Mutating a minibinder against an ImmA/IrrE family metallo-endopeptidase

The target was an ImmA/IrrE family metallo-endopeptidase from Helcococcus.

Target sequence: MNRYHFIEDQANKLIDKYNTRDPYTILKNLGVEILPFKGKTKLLGMYTRILNTSFVFYNPDNSYEMKKMVFAHELGHHILHQEEALKDKIFEFELFNIENSLETEANLFASHLLIDQEEILDLANLDYTYDQIAASLNVNVNLLLFKISEMNRKQNILKTIPEINNKFLRS

Starting binder sequence: SEEEIRKISETIAKFERVVRRLRRLIAELDPGEVAKREHNEGMVVFYNNLIGILKERRRILRQ

Structure prediction before any mutation:
Amino acid sequence: MNRYHFIEDQANKLIDKYNTRDPYTILKNLGVEILPFKGKTKLLGMYTRILNTSFVFYNPDNSYEMKKMVFAHELGHHILHQEEALKDKIFEFELFNIENSLETEANLFASHLLIDQEEILDLANLDYTYDQIAASLNVNVNLLLFKISEMNRKQNILKTIPEINNKFLRS
Amino acid sequence: SEEEIRKISETIAKFERVVRRLRRLIAELDPGEVAKREHNEGMVVFYNNLIGILKERRRILRQ
Repeated sequence: MNRYHFIEDQANKLIDKYNTRDPYTILKNLGVEILPFKGKTKLLGMYTRILNTSFVFYNPDNSYEMKKMVFAHELGHHILHQEEALKDKIFEFELFNIENSLETEANLFASHLLIDQEEILDLANLDYTYDQIAASLNVNVNLLLFKISEMNRKQNILKTIPEINNKFLRS
Repeated sequence: SEEEIRKISETIAKFERVVRRLRRLIAELDPGEVAKREHNEGMVVFYNNLIGILKERRRILRQ
């Protein structure tokens, strides 16, 4: 099983287990502590694990839709990257390229959690552009492109826009 | 619980060292390095949030 299929499977398992796509509800059910940042910052969110407790921090100034996307992204880190969050050296001293790979995985997870493939196909069959689909589903178009990229890899169903911004949910 | 308090205290000290390092990095940035400054300032806010949580948890455990 390749890594990309594994990531989608993990998102689908949570949806089935908790009967919801709502990342805040899933995080609460998993025992993750969700806290707003204290102090002014341009950070959108952050995931960490310390002393066997997982934390998701979010910017309280984010819009409702941005908060939801951030929660799904950080839930992706909780599901996929706990080992990396346990490594104090990496967390404190390594602001390196490994984070780009992990951010891509968290964005793929968020896209699978928040976006139903059938809704994309229904709107595409009505000749909606990708921007129109993203607006209709209340998601950032870059998150939608992560979802479409995986759909096309497996089934070659939709045109792929070649440039994806993997940092749109990070500051 | 005394073991837990000790581990919390060690973690606080570690995060305080990280904050000091970040503040030195920020102080060394040129004025035009806006993105790096904002990133590092965000990290200072983040680690200070963690330190605050850990100090409160320790205070409660000591009651």

All structures and binding changes described here were predicted by computation, not observed in experiments.

1. With Arg62→Glu in place, the binder was predicted to hold the target about as before. Position 62 lay at the end of the binder's second helix, where neither side chain made steady contact with the target, which probably explains why reversing the charge mattered so little. The starting design was retained.

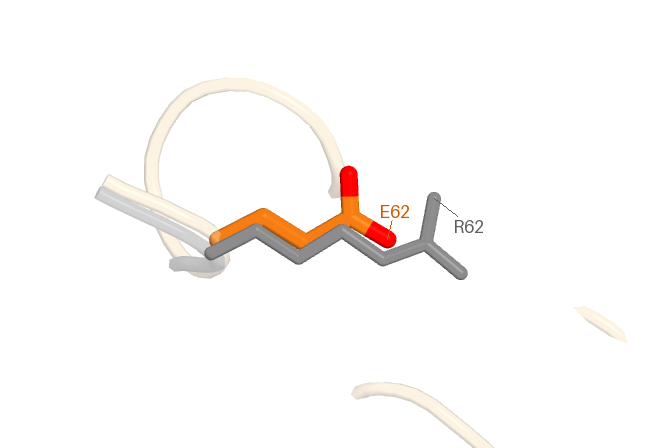
Arg62→Glu, with the old side chain gray and the new one orange; target residues, blue in the close-ups, are too distant to appear here. The close-ups each come from a single predicted structure, whose polar contacts are dashed; a bond that most other predictions lack is treated as absent in the text.

2. When Val45→Ala + Tyr47→Glu was introduced, predicted binding weakened greatly. In the second helix, Val45 had packed against the target's Thr41, while Tyr47 had only grazed the target's Phe91. The mutant could not be placed reliably on the target. Trading an aromatic ring for a charge may have disturbed the binder's own packing, but this pair alone could not show which mutation was responsible. Both were discarded.

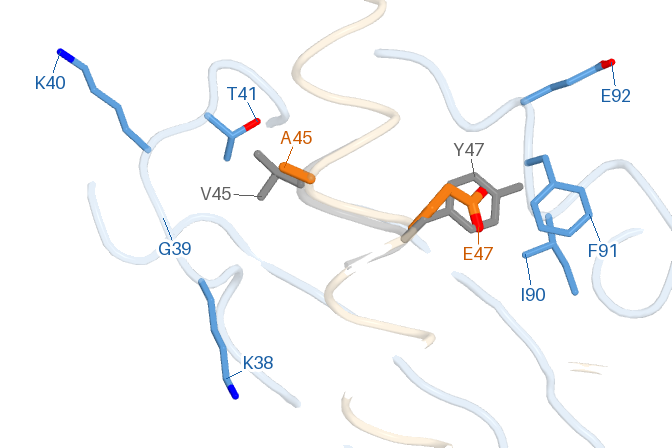
Val45→Ala + Tyr47→Glu, with target residues Lys38 to Thr41 and Ile90 to Glu92.

3. Against the best design so far, Val45→Ala alone was predicted to leave binding essentially unchanged. The smaller side chain gave up the target's Thr41 and just brushed its Lys38, while contacts elsewhere were both gained and lost. Valine thus seemed dispensable, which pointed to Tyr47→Glu, alone or in combination, as the trouble in mutant 2. The alanine was not kept.

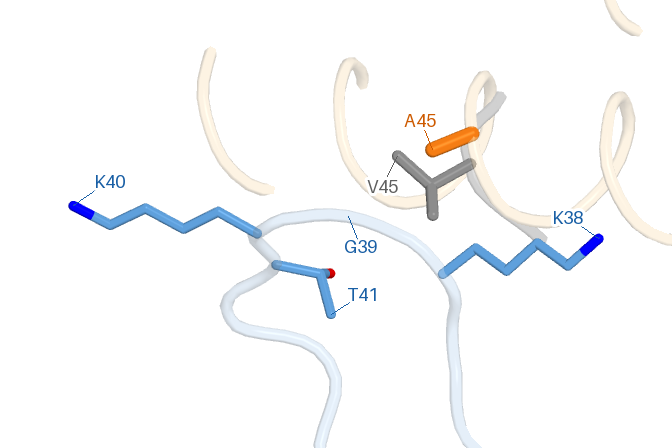
Val45→Ala beside the target's Lys38, Gly39, Lys40 and Thr41.

4. In models of the complex, the Gly42→Ile + Arg57→His mutant bound far less favorably than the best design so far. In the second helix, Gly42 had lain just against the target's loop residues Thr41 and Leu43, and Arg57 had formed a salt bridge with the target's Glu33. No dependable binding position emerged for the mutant. Isoleucine may have crowded the loop, and the shorter, mostly neutral histidine would replace arginine poorly. Neither was tested alone or carried forward.

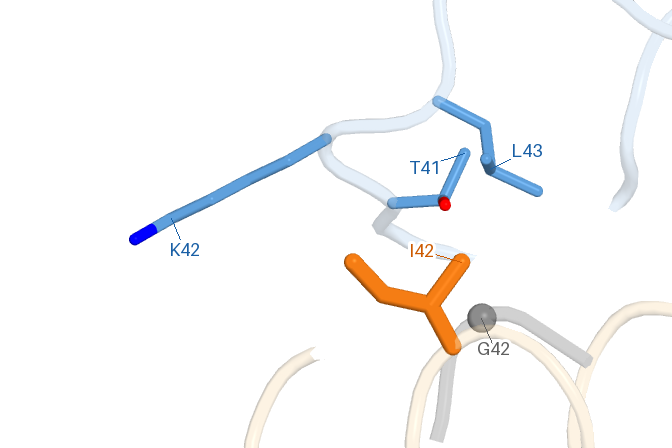
Gly42→Ile beside the target's Thr41, Lys42 and Leu43.

5. Once Leu54→Lys was made, the binder was predicted to grip the target much more loosely. Like the leucine, the lysine packed from the second helix against the target's Ile50, but it brought a charge to a nonpolar contact, probably at a cost in lost hydration. The binder's Phe15 also lost its hold on that isoleucine, and its Glu38 lost a salt bridge to the target's Lys42. Leu54 stayed.

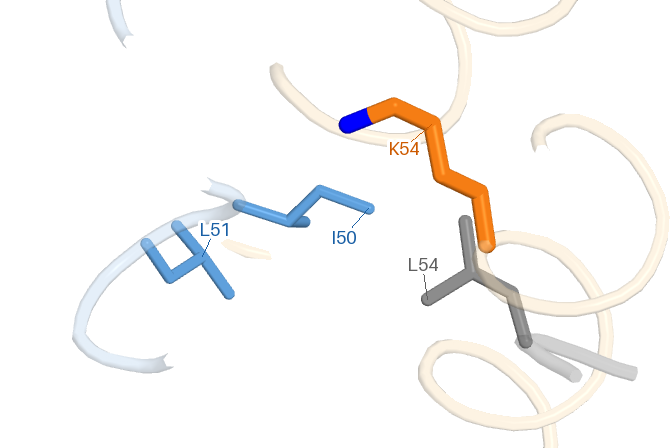
Leu54→Lys next to the target's Ile50 and Leu51.

6. When Lys7→Glu + Phe46→Leu was introduced, predicted binding improved. In the first helix, Glu7 packed against the target's Leu51, which lysine had only skimmed. In the second, Leu46 kept the phenylalanine's contacts with the target's Phe37, Met46 and Phe57 but not with Thr48. The binder shifted on the target, and its Lys14 lost a salt bridge to the target's Asp88. A smaller hydrophobic side chain may have let the helix settle better, although the pair did not separate the two effects. This mutant became the best design so far.

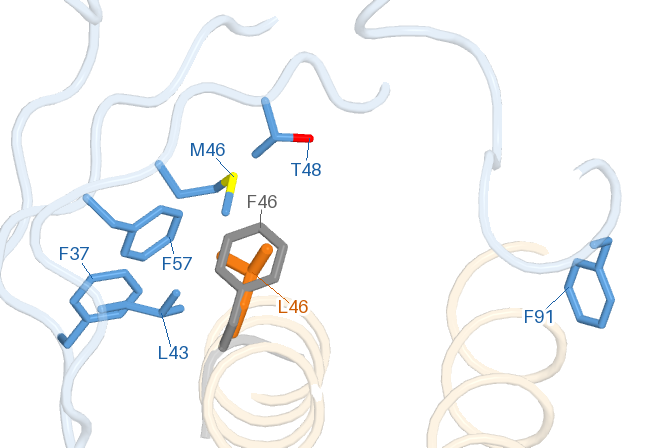
Phe46→Leu among the target's Phe37, Leu43, Met46, Thr48, Phe57 and Phe91.

7. Against the best design so far, Asn49→Gln was predicted to make a stronger binder. From the second helix, asparagine had hydrogen-bonded to the backbone of the target's Lys38 and packed against Lys38 and Phe57. Glutamine preserved these contacts, added a hydrogen bond to the backbone of the target's Pro36 and packed against Phe37. Its extra methylene group apparently supplied the reach, outweighing the loss of the salt bridge from the binder's Glu38 to the target's Lys42. Gln49 was carried forward with Glu7 and Leu46.

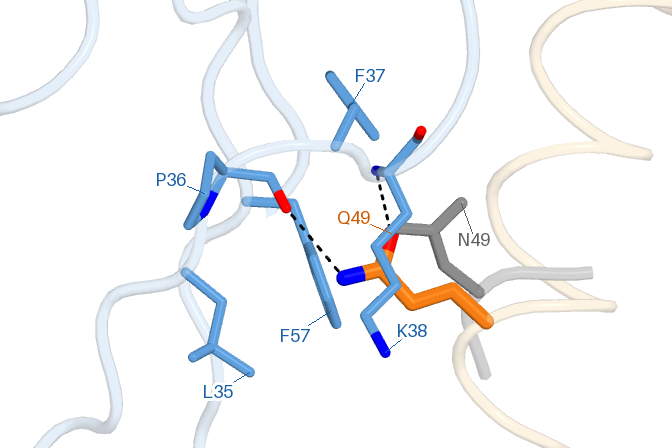
Asn49→Gln with the target's Leu35, Pro36, Phe37, Lys38 and Phe57.

8. In models of the complex, the Leu46→Phe + Gln49→Asp mutant bound less favorably than the best design so far. Phe46 regained the target's Thr48, but Asp49 held only the target's Lys38, losing the Pro36 hydrogen bond and the packing on Phe37 and Phe57. Aspartate is shorter than glutamine, and its charged side chain cannot donate a hydrogen bond to a backbone carbonyl. The returning phenylalanine may also have contributed, and both mutations were dropped.

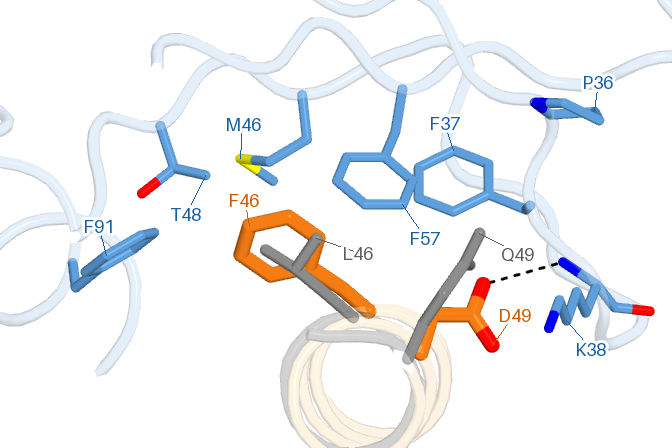
Leu46→Phe + Gln49→Asp, with target residues including Pro36, Phe37, Lys38, Met46, Thr48 and Phe57.

9. With Leu22→Lys in place, the binder was predicted to hold the target more loosely. Neither side chain at this first-helix position touched the target steadily, although the binder's Leu50 lost contact with the target's Thr48. The contacts offered no clear explanation; leucine may have helped support the binder's fold. It was retained.

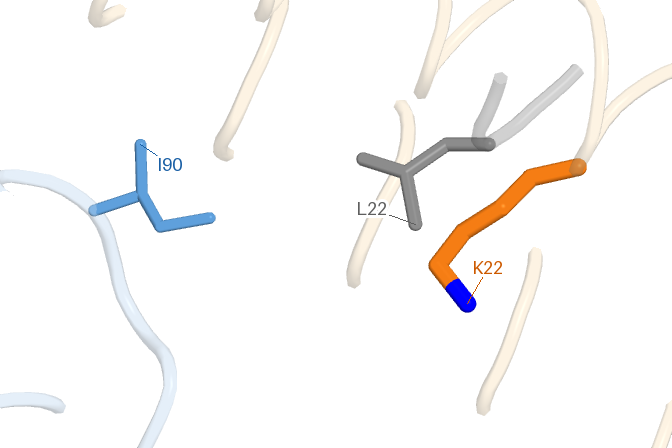
Leu22→Lys near the target's Ile90.

10. When Leu46→Phe + Gln49→Asn was introduced, predicted binding weakened greatly. This restored the starting sequence except for Glu7. Phe46 again reached the target's Thr48, and the salt bridge from the binder's Glu38 to the target's Lys42 returned, but Asn49 lacked the hydrogen bond to the target's Pro36. The recovered contacts evidently did not compensate for giving up Leu46 and Gln49, so both stayed. The contacts did not explain why this mutant fell further than mutant 8.

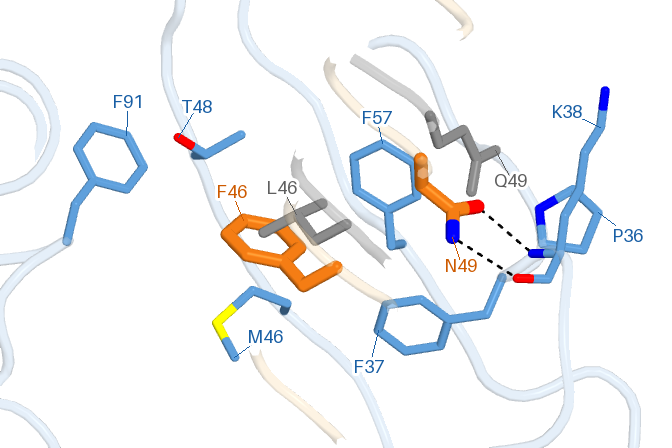
Leu46→Phe + Gln49→Asn, with target residues including Pro36, Phe37, Lys38, Met46, Thr48 and Phe57.

11. Against the best design so far, Arg23→Gln was predicted to make little difference to binding. Neither residue at this first-helix position engaged the target steadily, and both are polar and comfortable in a helix, so the charge seemed unimportant. The mutation was not adopted.

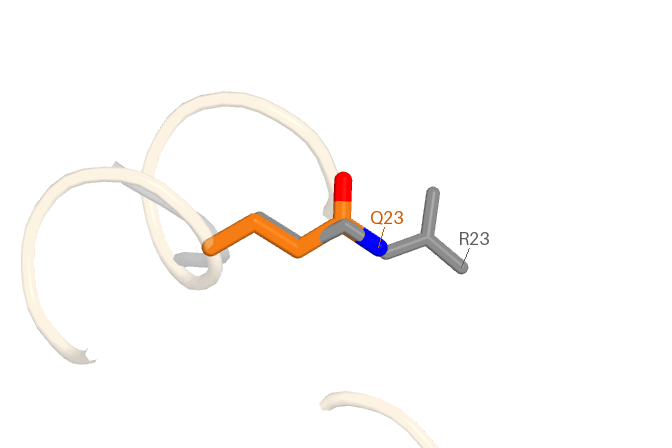
Arg23→Gln, with no target residue near enough to be shown.

12. In models of the complex, the Glu38→Gln + Leu46→Met mutant bound less favorably than the best design so far. In the second helix, Gln38 still packed against the target's Lys42 but lacked a complementary charge. The new methionine touched the target's Met46, Thr48 and Phe57 but lost Phe37, while the binder's Ile53 slipped off the target's Phe55 and Phe57. A flexible, unbranched chain may have fitted this patch less well than leucine, though either mutation could have caused the decline. Neither was kept.

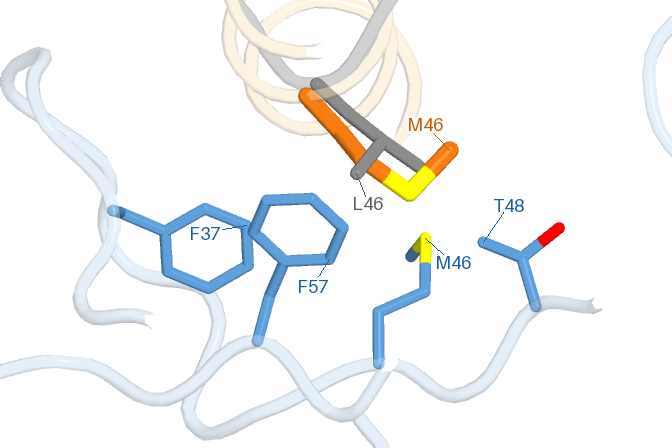
Leu46→Met among the target's Phe37, Met46, Thr48 and Phe57.

13. Once Glu7→Lys + Val45→Leu was made, the binder was predicted to bind about as tightly as before. Lys7 only skimmed the target's Leu51, as Glu7 did by this stage. Val45 had been resting against the target's Gly39, and leucine extended that contact to Phe37 and Lys38. Broader coverage of this loop brought no evident benefit, and the best design so far stood.

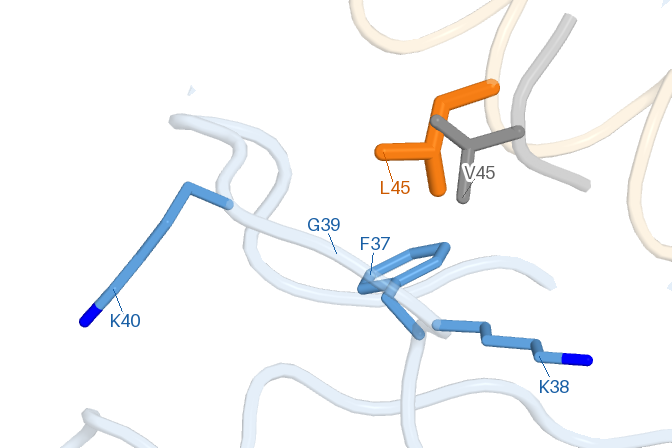
Val45→Leu beside the target's Phe37, Lys38, Gly39 and Lys40.

14. When Ile8→Thr + Leu46→Asp was introduced, predicted binding weakened greatly. Ile8, in the first helix, had packed against the target's Leu51, and Leu46 against its Phe37, Met46 and Phe57. The mutant had no reliably modelled position on the target. Burying a carboxylate among those nonpolar side chains was the likelier cause, although the more polar threonine may have added to it. Both were discarded.

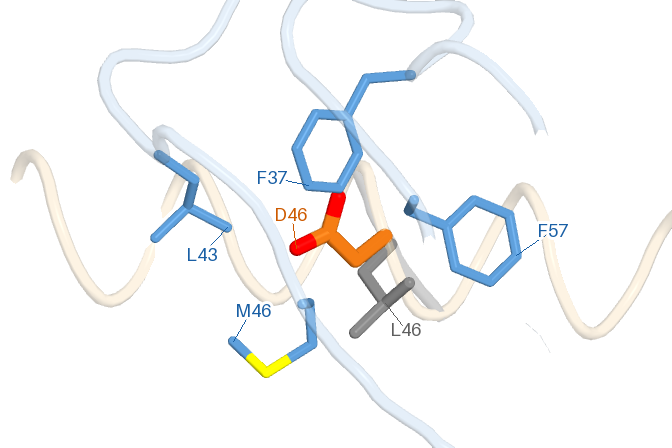
Leu46→Asp, laid onto the earlier design's pose, with the target's Phe37, Leu43, Met46 and Phe57.

15. Against the best design so far, Ile8→Val + Val18→Arg was predicted to leave binding about the same. The shorter Val8 only just reached the target's Leu51. Also in the first helix, Arg18 packed against the target's Asp88 and Phe91 and formed a salt bridge with Asp88, where valine had made no steady contact. The binder's Arg21 paired with the target's Glu92, but its Leu54 left the target's Ile50. New charge pairs may have offset lost hydrophobic packing, and the mutant was not kept.

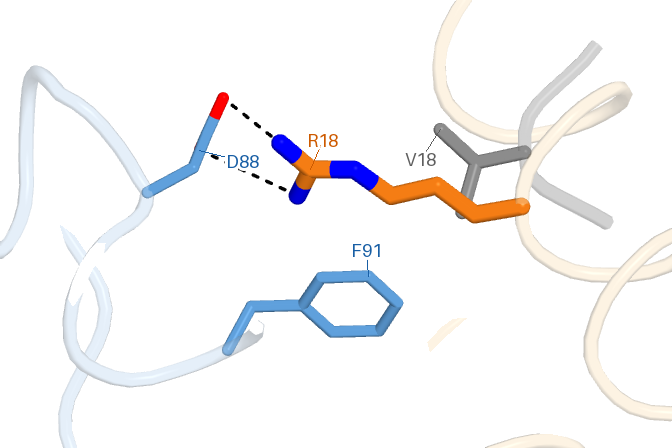
Val18→Arg with the target's Asp88 and Phe91.

16. In models of the complex, the Glu7→Lys mutant bound about as favorably as the best design so far. Both side chains merely grazed the target's Leu51. This indifference to charge suggested that Phe46→Leu had supplied most of the gain in mutant 6, and that Val45→Leu had itself been neutral in mutant 13. Glu7 remained.

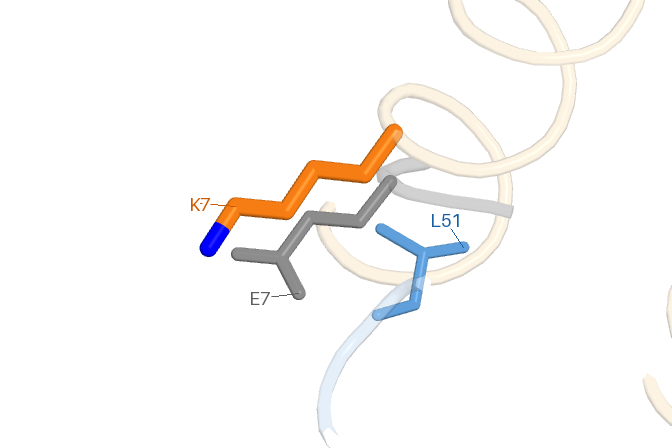
Glu7→Lys near the target's Leu51.

The best design overall was mutant 7, carrying Lys7→Glu + Phe46→Leu + Asn49→Gln. It was predicted to bind far better than the starting design, with a confidently modelled interface.

Final binder sequence: SEEEIREISETIAKFERVVRRLRRLIAELDPGEVAKREHNEGMVVLYNQLIGILKERRRILRQ

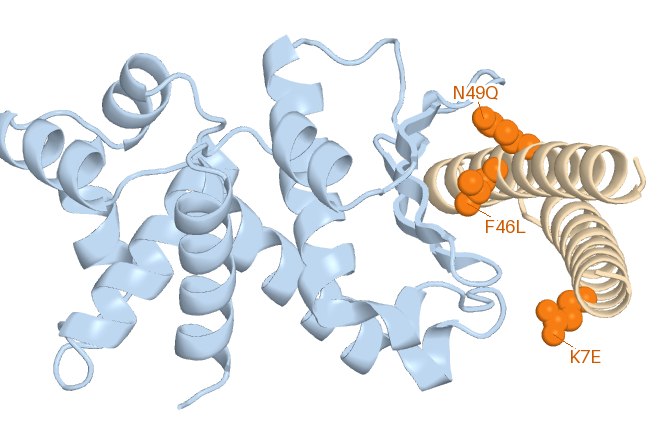
The final complex, with the target pale blue, the binder pale orange and the side chains that differ from the start as orange spheres.

The predictions favored a binder whose second helix laid nonpolar side chains across the target's strands. At binder position 46, facing the target's Phe37, Met46 and Phe57, leucine appeared preferable to phenylalanine, methionine or aspartate, although each was changed alongside another residue. At position 49, they favored glutamine, a neutral amide long enough to hydrogen-bond to the backbone of the target's Pro36 and Lys38. The binder's Leu50 and Ile53, never mutated, covered the target's Thr48, Ile50, Phe55 and Phe57 between them, while its Leu54, Phe15 and Ile8 extended the hydrophobic contact over the target's Ile50 and Leu51.

Binder positions 7, 23, 45 and 62 tolerated the substitutions tried, and extra contacts did not by themselves improve predicted binding. The predictions argued against lysine at binder position 54 or 22 and, less directly, against a negative charge at 46 or 47, a shorter side chain at 49, and the combination of a bulky residue at 42 with the loss of Arg57.